Nanobody variants against a Bradyrhizobium DUF3168 protein

The target is a DUF3168 domain-containing protein from Bradyrhizobium.

Target sequence: MSDTPVLATFPATIQLTAQHVADQIIAAFEGGSNYWIEEVTPKKGRELAKERPWYACPNVWSGDFLIEIKVQEDKAYELTPASIKTGLDYLSKQAASRIAEIVEENGDAETGDVFLQACLFGDIVYG

Starting nanobody, numbered sequentially along the chain: EVQLVESGGGLVQPGGSLRLSCAASGFTVKSYGVSWVRQAPGKGLEWIGTIWGIVSEEYNPSLKSLVTISRDNSKNTLYLQMNSLRAEDTATYYCAATENPSSSGSIGALDYWGQGTTVTVSS

This is the structural model for those sequences.
């Protein structure tokens, strides 16, 4: 019942690259999030991709993107650059180990799914 | 086992329209990359377009004005709508799939193929 006292608090700087984002999006779109996503449509930003598939290209995620995430017939959400900040805020407070997985490049499909939900919802809604 | 069955081919007059279907079984279309590919008589394979798992479709730029790919996830089926058809669109049309959606835009990476359905555009 009693908690172990806090020994120390210290700041840390974590740098998230467009490649880190692309890797998590790949993990989500190619398996991690298929159980709740019906369809993904790039409304803005796809034109920055130089290779297929567009979502694997870091250029997309460093740009001014707008990606529609359809969950069901009449329910969709928008993934935008602001969503990334929402996701990092959630993860840093509620799931810091996932941030480590992302920057250390040792996550899996679940890591990608958690990242995507954190970005879209500021929470984990599915699964 | 993975199976793909195309249907809806036939004879159509120039300027006509046709809708092809690709019924999938043994896998869920949301989990695979699925493509439409065609082969005109005496020609090589030509990629038409791809749906990348849950990601919306991409098209061969030279065919984009002719075709629309769609799907119905509840029926596990893809569709190819073709409009303003011309004689050069005469071909056998295939749907083909791969377990890796990021690879489905490359014909060589497609692992599973249907038998094809023939479209003939002629007066």
């Amino acid at each position: 019942m009693s908690d172990t006292p806090v020994l120390a608090t210290f700041p840390a700087t974590i740098q998230l690259t467009a490649q880190h984002v692309a890797d998590q999006i790949i993990a989500a779109f190619e398996g991690g999030s298929n159980y709740w996503i019906e369809e993904v449509t790039p409304k803005k930003g796809r034109e920055l991709a130089k290779e297929r598939p567009w979502y694997a290209c870091p250029n997309v995620w460093s740009g001014d993107f707008l990606i529609e995430i359809k969950v069901q017939e009449d329910k969709a959400y928008e993934l935008t650059p602001a969503s990334i900040k929402t996701g990092l805020d959630y993860l840093s407070k509620q799931a810091a180990s996932r941030i480590a997985e992302i920057v250390e490049e040792n996550g899996d499909a679940e890591t990608g799914d958690v990242f995507l939900q954190a970005c879209l919802f500021g929470d984990i809604v599915y699964g | 086992e993975v199976q793909l069955v195309e249907s809806g081919g036939g004879l159509v007059q120039p300027g006509g329209s046709l809708r092809l279907s690709c019924a999938a079984s043994g896998f869920t279309v949301k989990s695979y990359g699925v493509s439409w590919v065609r082969q005109a008589p005496g020609k090589g394979l030509e990629w038409i377009g791809t749906i990348w798992g849950i990601v919306s479709e991409e098209y061969n730029p030279s065919l984009k004005s002719l075709v629309t790919i769609s799907r119905d996830n509840s029926k596990n089926t893809l569709y190819l709508q073709m409009n303003s058809l011309r004689a050069e669109d005469t071909a056998t049309y295939y749907c083909a799939a791969t377990e890796n959606p990021s690879s489905s835009g490359s014909i060589g990476a497609l692992d599973y193929w249907g038998q094809g359905t023939t479209v003939t555009v002629s007066s």

Every structure and outcome here comes from computational prediction, and none from laboratory measurement.

The binder's I54, in CDR2, rests against target F29, N34, I37 and V40 and pairs its backbone with V40, while G105 in CDR3 only grazes target R52. What happens with I to F at position 54 and G to S at position 105?

Result: This variant is expected to be a much weaker binder than the starting design, which is retained. It has no reliable modelled placement on the target, and this pair alone cannot show which mutation is responsible.

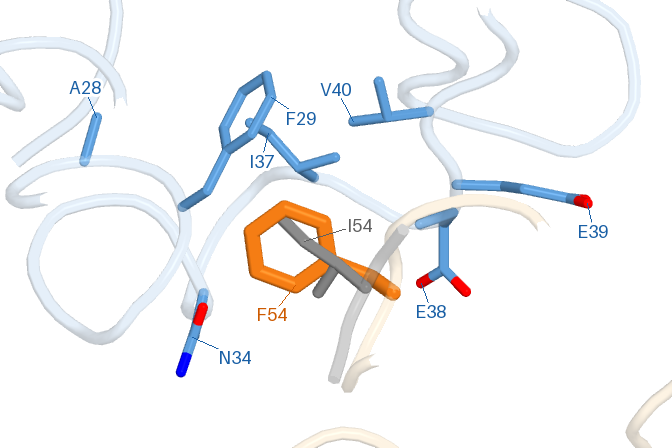
I to F at position 54, with the old side chain gray, the new one orange and target residues, including F29, N34, I37 and V40, blue. Here and below, any dashes link polar atoms that lie close in one sampled model; a bond that most other predictions lack is treated as absent in the text.

In CDR2, the binder's E58 lies against target R46 and R52, forming a salt bridge with R46. What does E to K at position 58 do?

Result: A much weaker binder is expected, and the complex cannot be modelled with confidence. Lysine puts a positive charge where an acid faced two arginines, probably replacing attraction with repulsion.

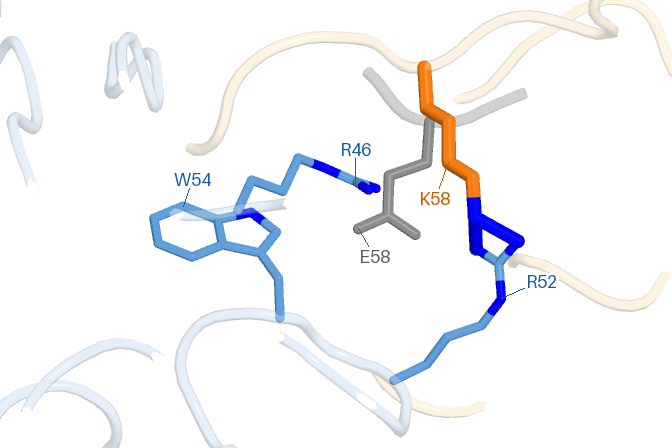
E to K at position 58, beside target R46, R52 and W54.

What about E to L at position 58, replacing the same glutamate next to target R46 and R52?

Result: This too is expected to be a much weaker binder, again with no dependable placement. Leucine is neutral, so repulsion cannot explain both variants. Their shared problem is more likely the loss of an acid at a basic patch.

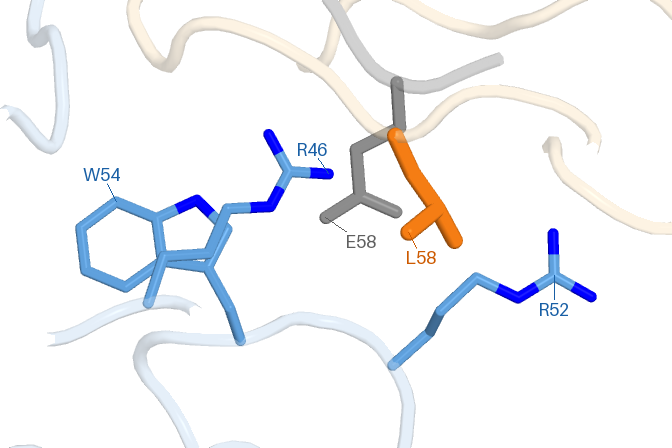
E to L at position 58, beside target R46, R52 and W54.

In CDR1, the binder's K30 hydrogen-bonds to the backbone of target N34 and I37, and its own backbone bonds to N34, which binder S31 just brushes. How do K to N at position 30 and S to N at position 31 fare?

Result: The pair is expected to make a weaker binder. Both asparagines only skim N34, while binder W52 loses its packing on target R52 and binder N73 its hydrogen bond to target E38. Asparagine may be too short to replace lysine, though neither mutation is tested alone.

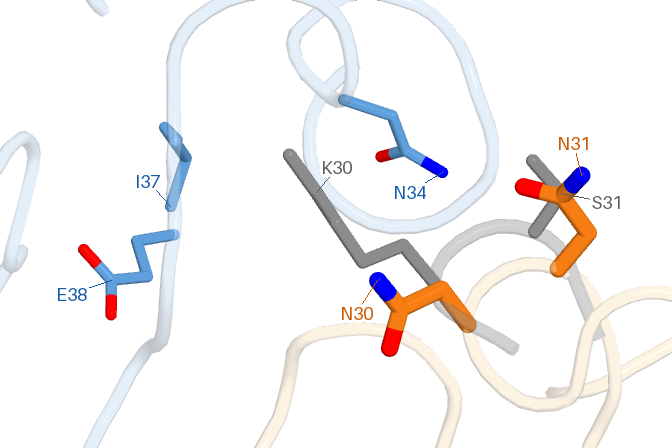
K to N at position 30 and S to N at position 31, near target N34, I37 and E38.

The binder's S106, in CDR3, has no lasting contact with the target. What follows from S to K at position 106?

Result: Predicted binding is about the same, so the starting design remains the best so far. Lysine finds no steady partner either, and a hydrogen bond from the backbone of binder E57 to target R46 disappears at no evident cost.

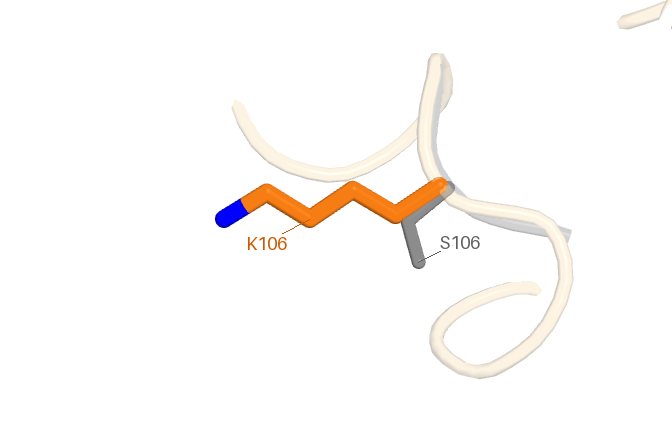
S to K at position 106, with no target residue near enough to draw.

The binder's W52, in CDR2, sits against target R52 and P53. What is the effect of W to Y at position 52?

Result: The variant is expected to be a stronger binder and becomes the best design so far. Tyrosine keeps P53 and trades R52 for target Y55, suggesting that the smaller ring suits this proline and aromatic surface. Elsewhere, binder N73 gains a hydrogen bond to the backbone of target E38, and binder K30 exchanges its own backbone's bond to target N34 for packing.

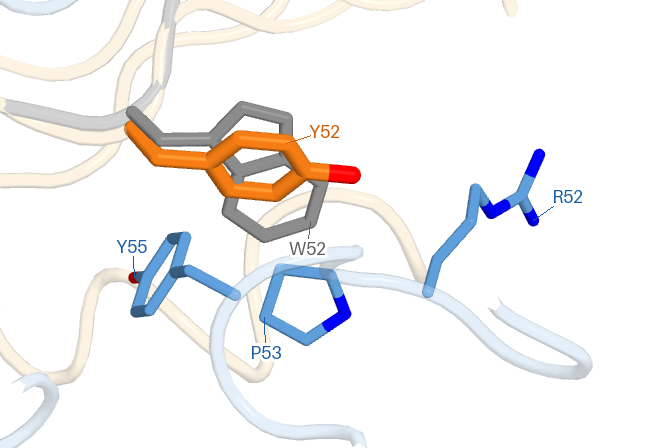
W to Y at position 52, with target R52, P53 and Y55.

With Y52 carried forward, what comes of I to W at position 54, where the binder's isoleucine nestles among target F29, N34, I37 and V40?

Result: The expectation is a much weaker binder, with no trustworthy arrangement of the complex. The large, rigid indole probably cannot fit the space that isoleucine occupies.

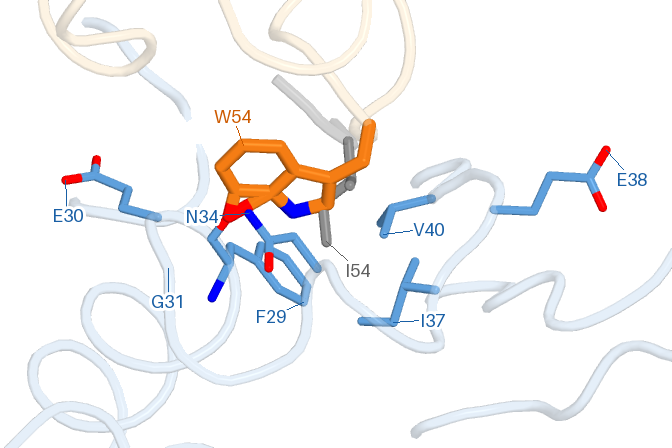
I to W at position 54, among target F29, N34, I37 and V40.

The binder's G105 is at the edge of contact with target R52. What does G to S at position 105 do alone?

Result: A stronger binder is expected, and S105 joins Y52 in the best design so far. Serine still hardly reaches R52, so its contacts do not explain the gain. Farther away, binder K30 gives up packing on target N34 and forms a salt bridge with target E38. Serine may help by limiting the flexibility of CDR3.

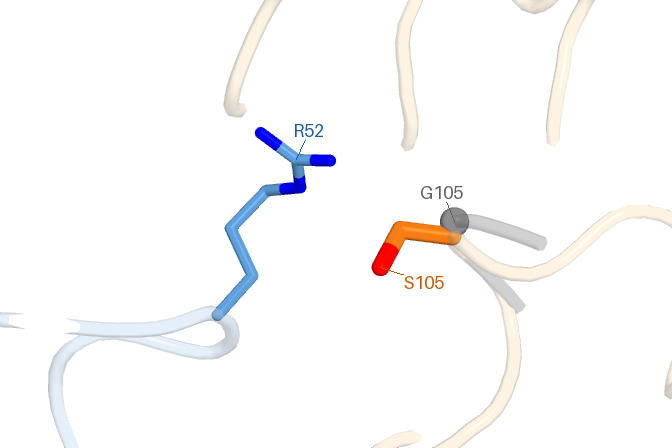
G to S at position 105, near target R52.

In CDR3, the binder's S102 now hydrogen-bonds to target E30 through both side chain and backbone, and touches target P53. What happens with S to Y at position 102?

Result: It is expected to be a much weaker binder than the best design so far. Tyrosine leans on E30 and bonds to its backbone, but the original hydrogen bonds and the P53 contact are gone. The site appears to need a hydroxyl held close to the binder's main chain.

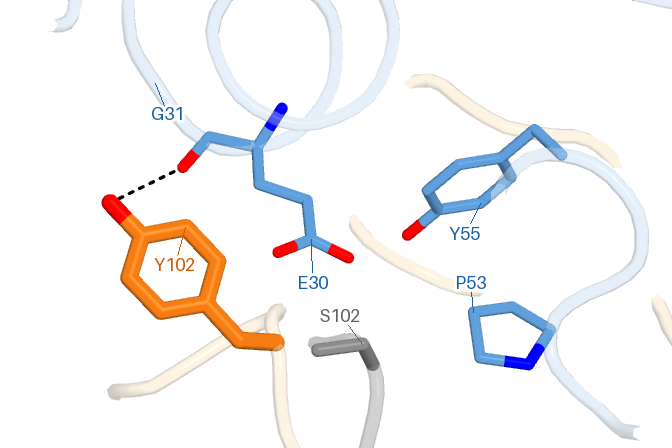
S to Y at position 102, with target E30, G31, P53 and Y55.

How does I to F at position 54 fare as a single mutation, at the binder's contact with target F29, N34, I37 and V40?

Result: Phenylalanine is expected to give a much weaker binder. It keeps those neighbours and the backbone pairing with V40, but among other shifts, the side chain of binder S56 loses its bond to V40 and binder P101 leaves target E30. The ring may displace nearby parts of the interface. Since S105 helps alone, phenylalanine is also the likely cause of the first variant's decline.

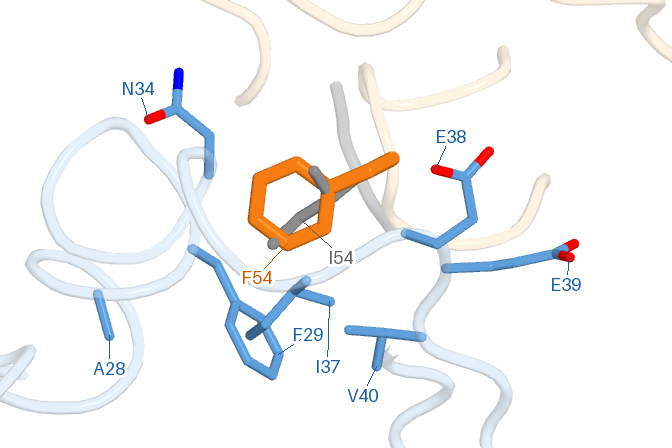
I to F at position 54, surrounded by target F29, N34, I37 and V40.

The binder's Y52 contacts target P53 and Y55, and its P101, in CDR3, rests on target E30. What do Y to M at position 52 and P to R at position 101 do together?

Result: A weaker binder is expected. Methionine keeps tyrosine's partners, and arginine lies against E30 and bonds to its backbone. Binder E58 gains a salt bridge with target R52, but binder S102 loses its hydrogen bonds to E30. That loss may outweigh the gains, although it cannot be assigned to either mutation.

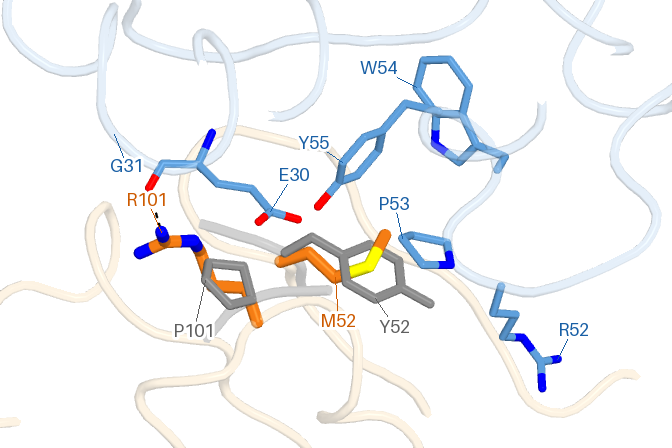
Y to M at position 52 and P to R at position 101, with target E30, P53 and Y55.

The binder's S31 lightly touches target N34, while S56 in CDR2 bonds to the backbone of target V40 through both its backbone and its hydroxyl. What about S to A at position 31 with S to I at position 56?

Result: This combination is expected to be a much weaker binder. Alanine remains peripheral. Isoleucine keeps the backbone pairing and meets target E39, T41 and P42, and binder V55 now touches V40. The extra packing apparently cannot offset the missing hydroxyl or the added bulk, though position 31 may contribute.

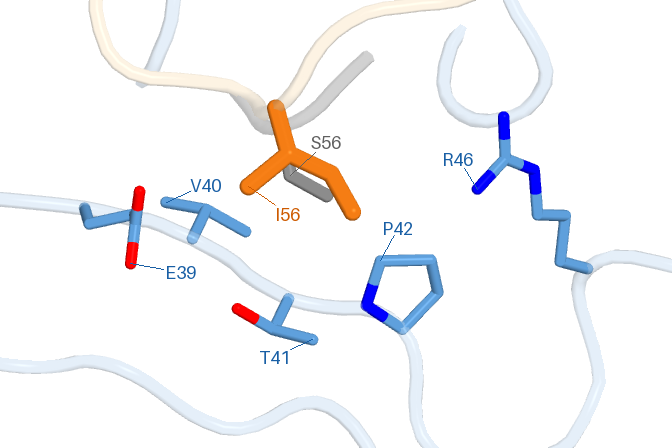
S to I at position 56, alongside target E39, V40, T41 and P42.

Next to binder I54, with its target partners F29, N34, I37 and V40, binder V55 presses on the target aromatics F29, W54 and Y55. What follows from I to L at position 54 and V to G at position 55?

Result: Together they are expected to yield a much weaker binder. Leucine preserves isoleucine's contacts, but glycine leaves the aromatics and only brushes target E39 and V40. Binder S56 loses its bonds to V40 and turns to target W54, while binder E58 gains a salt bridge with target R46. Losing valine's hydrophobic side chain is a plausible cause, but leucine is not cleared.

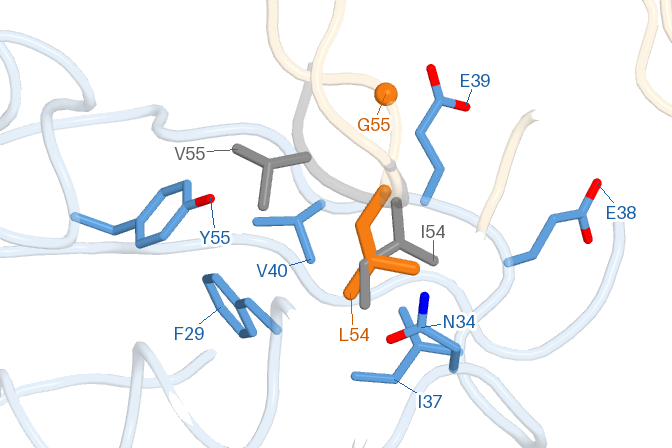
I to L at position 54 and V to G at position 55, with target F29, I37, V40 and Y55.

What does S to G at position 56 do, where the binder's serine holds the backbone of target V40 by both hydroxyl and main chain?

Result: The variant is expected to be a weaker binder. The backbone pairing survives and binder V55 gains contact with V40, but the hydroxyl's bond is lost. Both glycine and isoleucine lack that group, which suggests that it matters here.

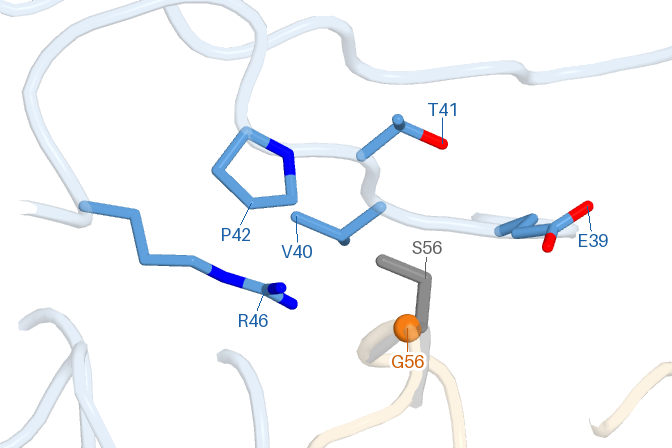
S to G at position 56, alongside target E39, V40, T41 and P42.

What comes of I to G at position 54, where the binder's isoleucine lies between target F29, N34, I37 and V40?

Result: Glycine is expected to make a much weaker binder, and the nanobody cannot be reliably placed on the target. With glycine, phenylalanine and tryptophan all faring poorly, this pocket seems to need filling by a side chain of about isoleucine's size and shape.

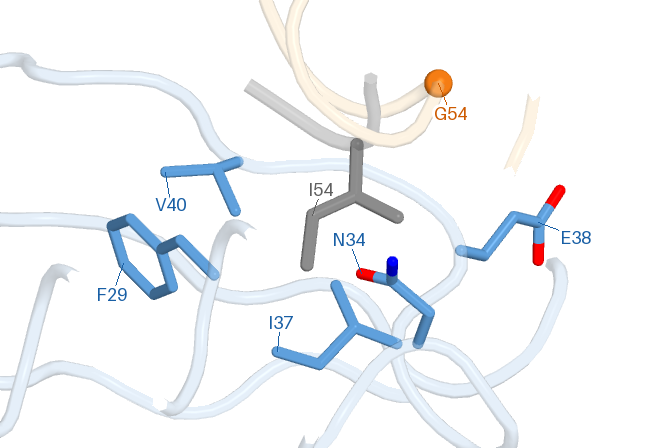
I to G at position 54, among target F29, N34, I37 and V40.

And S to G at position 56 combined with S to G at position 105, replacing one binder serine bonded to target V40 and another just reaching target R52?

Result: A weaker binder is expected, so both serines stay. G56 keeps only the backbone pairing with V40, while the backbone of G105 gains a hydrogen bond to R52. That bond seems insufficient to compensate, consistent with serine being favored over glycine at each position separately.

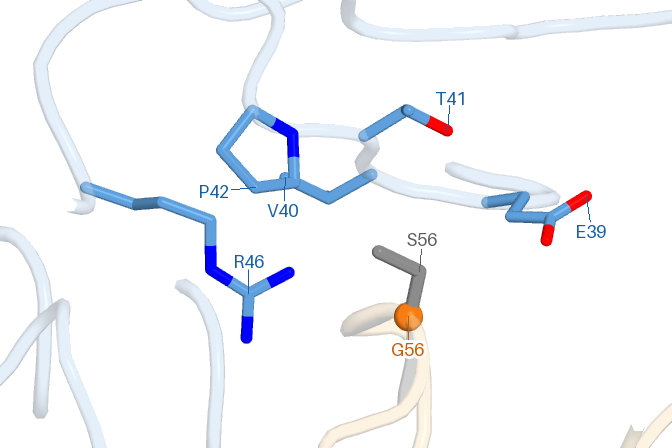
S to G at position 56, next to target E39, V40, T41 and P42.

The binder's V29, in CDR1, makes no lasting contact with the target, while its P101 lies against target E30. How do V to L at position 29 and P to I at position 101 fare?

Result: This variant is expected to be a stronger binder, and both mutations enter the best design so far. Leucine has no regular target partner, isoleucine rests on E30 as proline did, and binder K30 loses its salt bridge with target E38. These contacts do not explain the gain, and neither mutation can be credited alone.

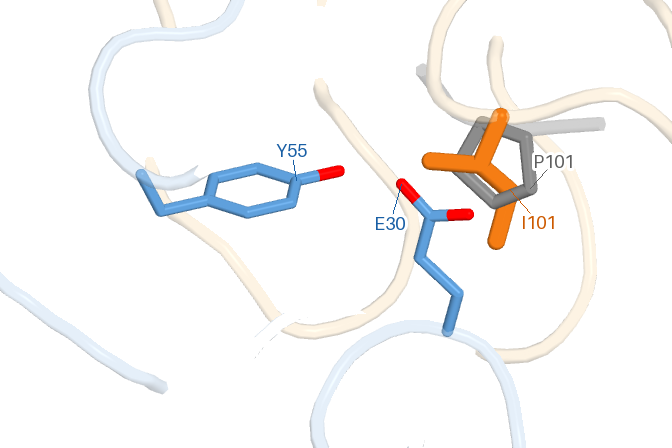
P to I at position 101, beside target E30 and Y55.

In CDR3, the binder's S103 has no consistent partner on the target. What does S to G at position 103 do?

Result: Predicted binding is essentially unchanged, so serine stays. Glycine does not engage the target either, which probably explains why the swap matters so little.

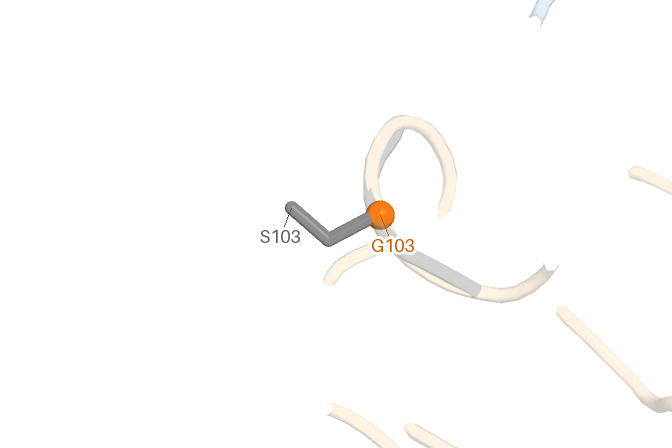
S to G at position 103, with no target residue near enough to draw.

The best design overall carries V to L at position 29, W to Y at position 52, P to I at position 101 and G to S at position 105. It is expected to be a much stronger binder than the starting design, and its interface is modelled with confidence.

Final sequence: EVQLVESGGGLVQPGGSLRLSCAASGFTLKSYGVSWVRQAPGKGLEWIGTIYGIVSEEYNPSLKSLVTISRDNSKNTLYLQMNSLRAEDTATYYCAATENISSSSSIGALDYWGQGTTVTVSS

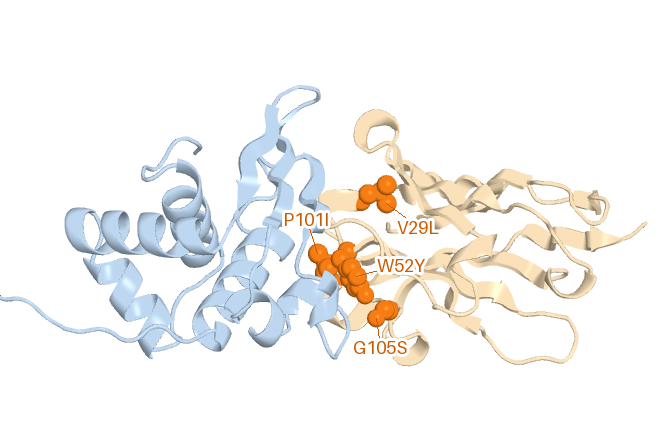
The whole final complex, with the target pale blue, the binder pale orange and the side chains that differ from the start as orange spheres.

Against this target, the predictions favor an interface carried mainly by CDR2. Isoleucine at binder position 54 fills the space among target F29, N34, I37 and V40, and valine at 55 meets the target aromatics F29, W54 and Y55, although it is never tested alone. Serine at 56 adds a hydroxyl bond to the backbone pairing with target V40. Tyrosine is preferred to tryptophan at 52, against target P53 and Y55. Position 58 favors an acid near target R46 and R52, even though the final model shows it resting on target R52 and W54 without a salt bridge.

Outside CDR2, the predictions favor a small hydroxyl side chain at binder position 102 to bond with target E30, serine over glycine at 105, and probably lysine at 30 to reach the backbone of target N34 and I37. Leucine at 29 and isoleucine at 101 are supported only as a pair, while positions 103 and 106 tolerate the mutations tried. They disfavor an aromatic ring or glycine at 54, loss of the hydroxyl at 56, lysine or leucine at 58, a bulky tyrosine at 102 and, less certainly, glycine at 55.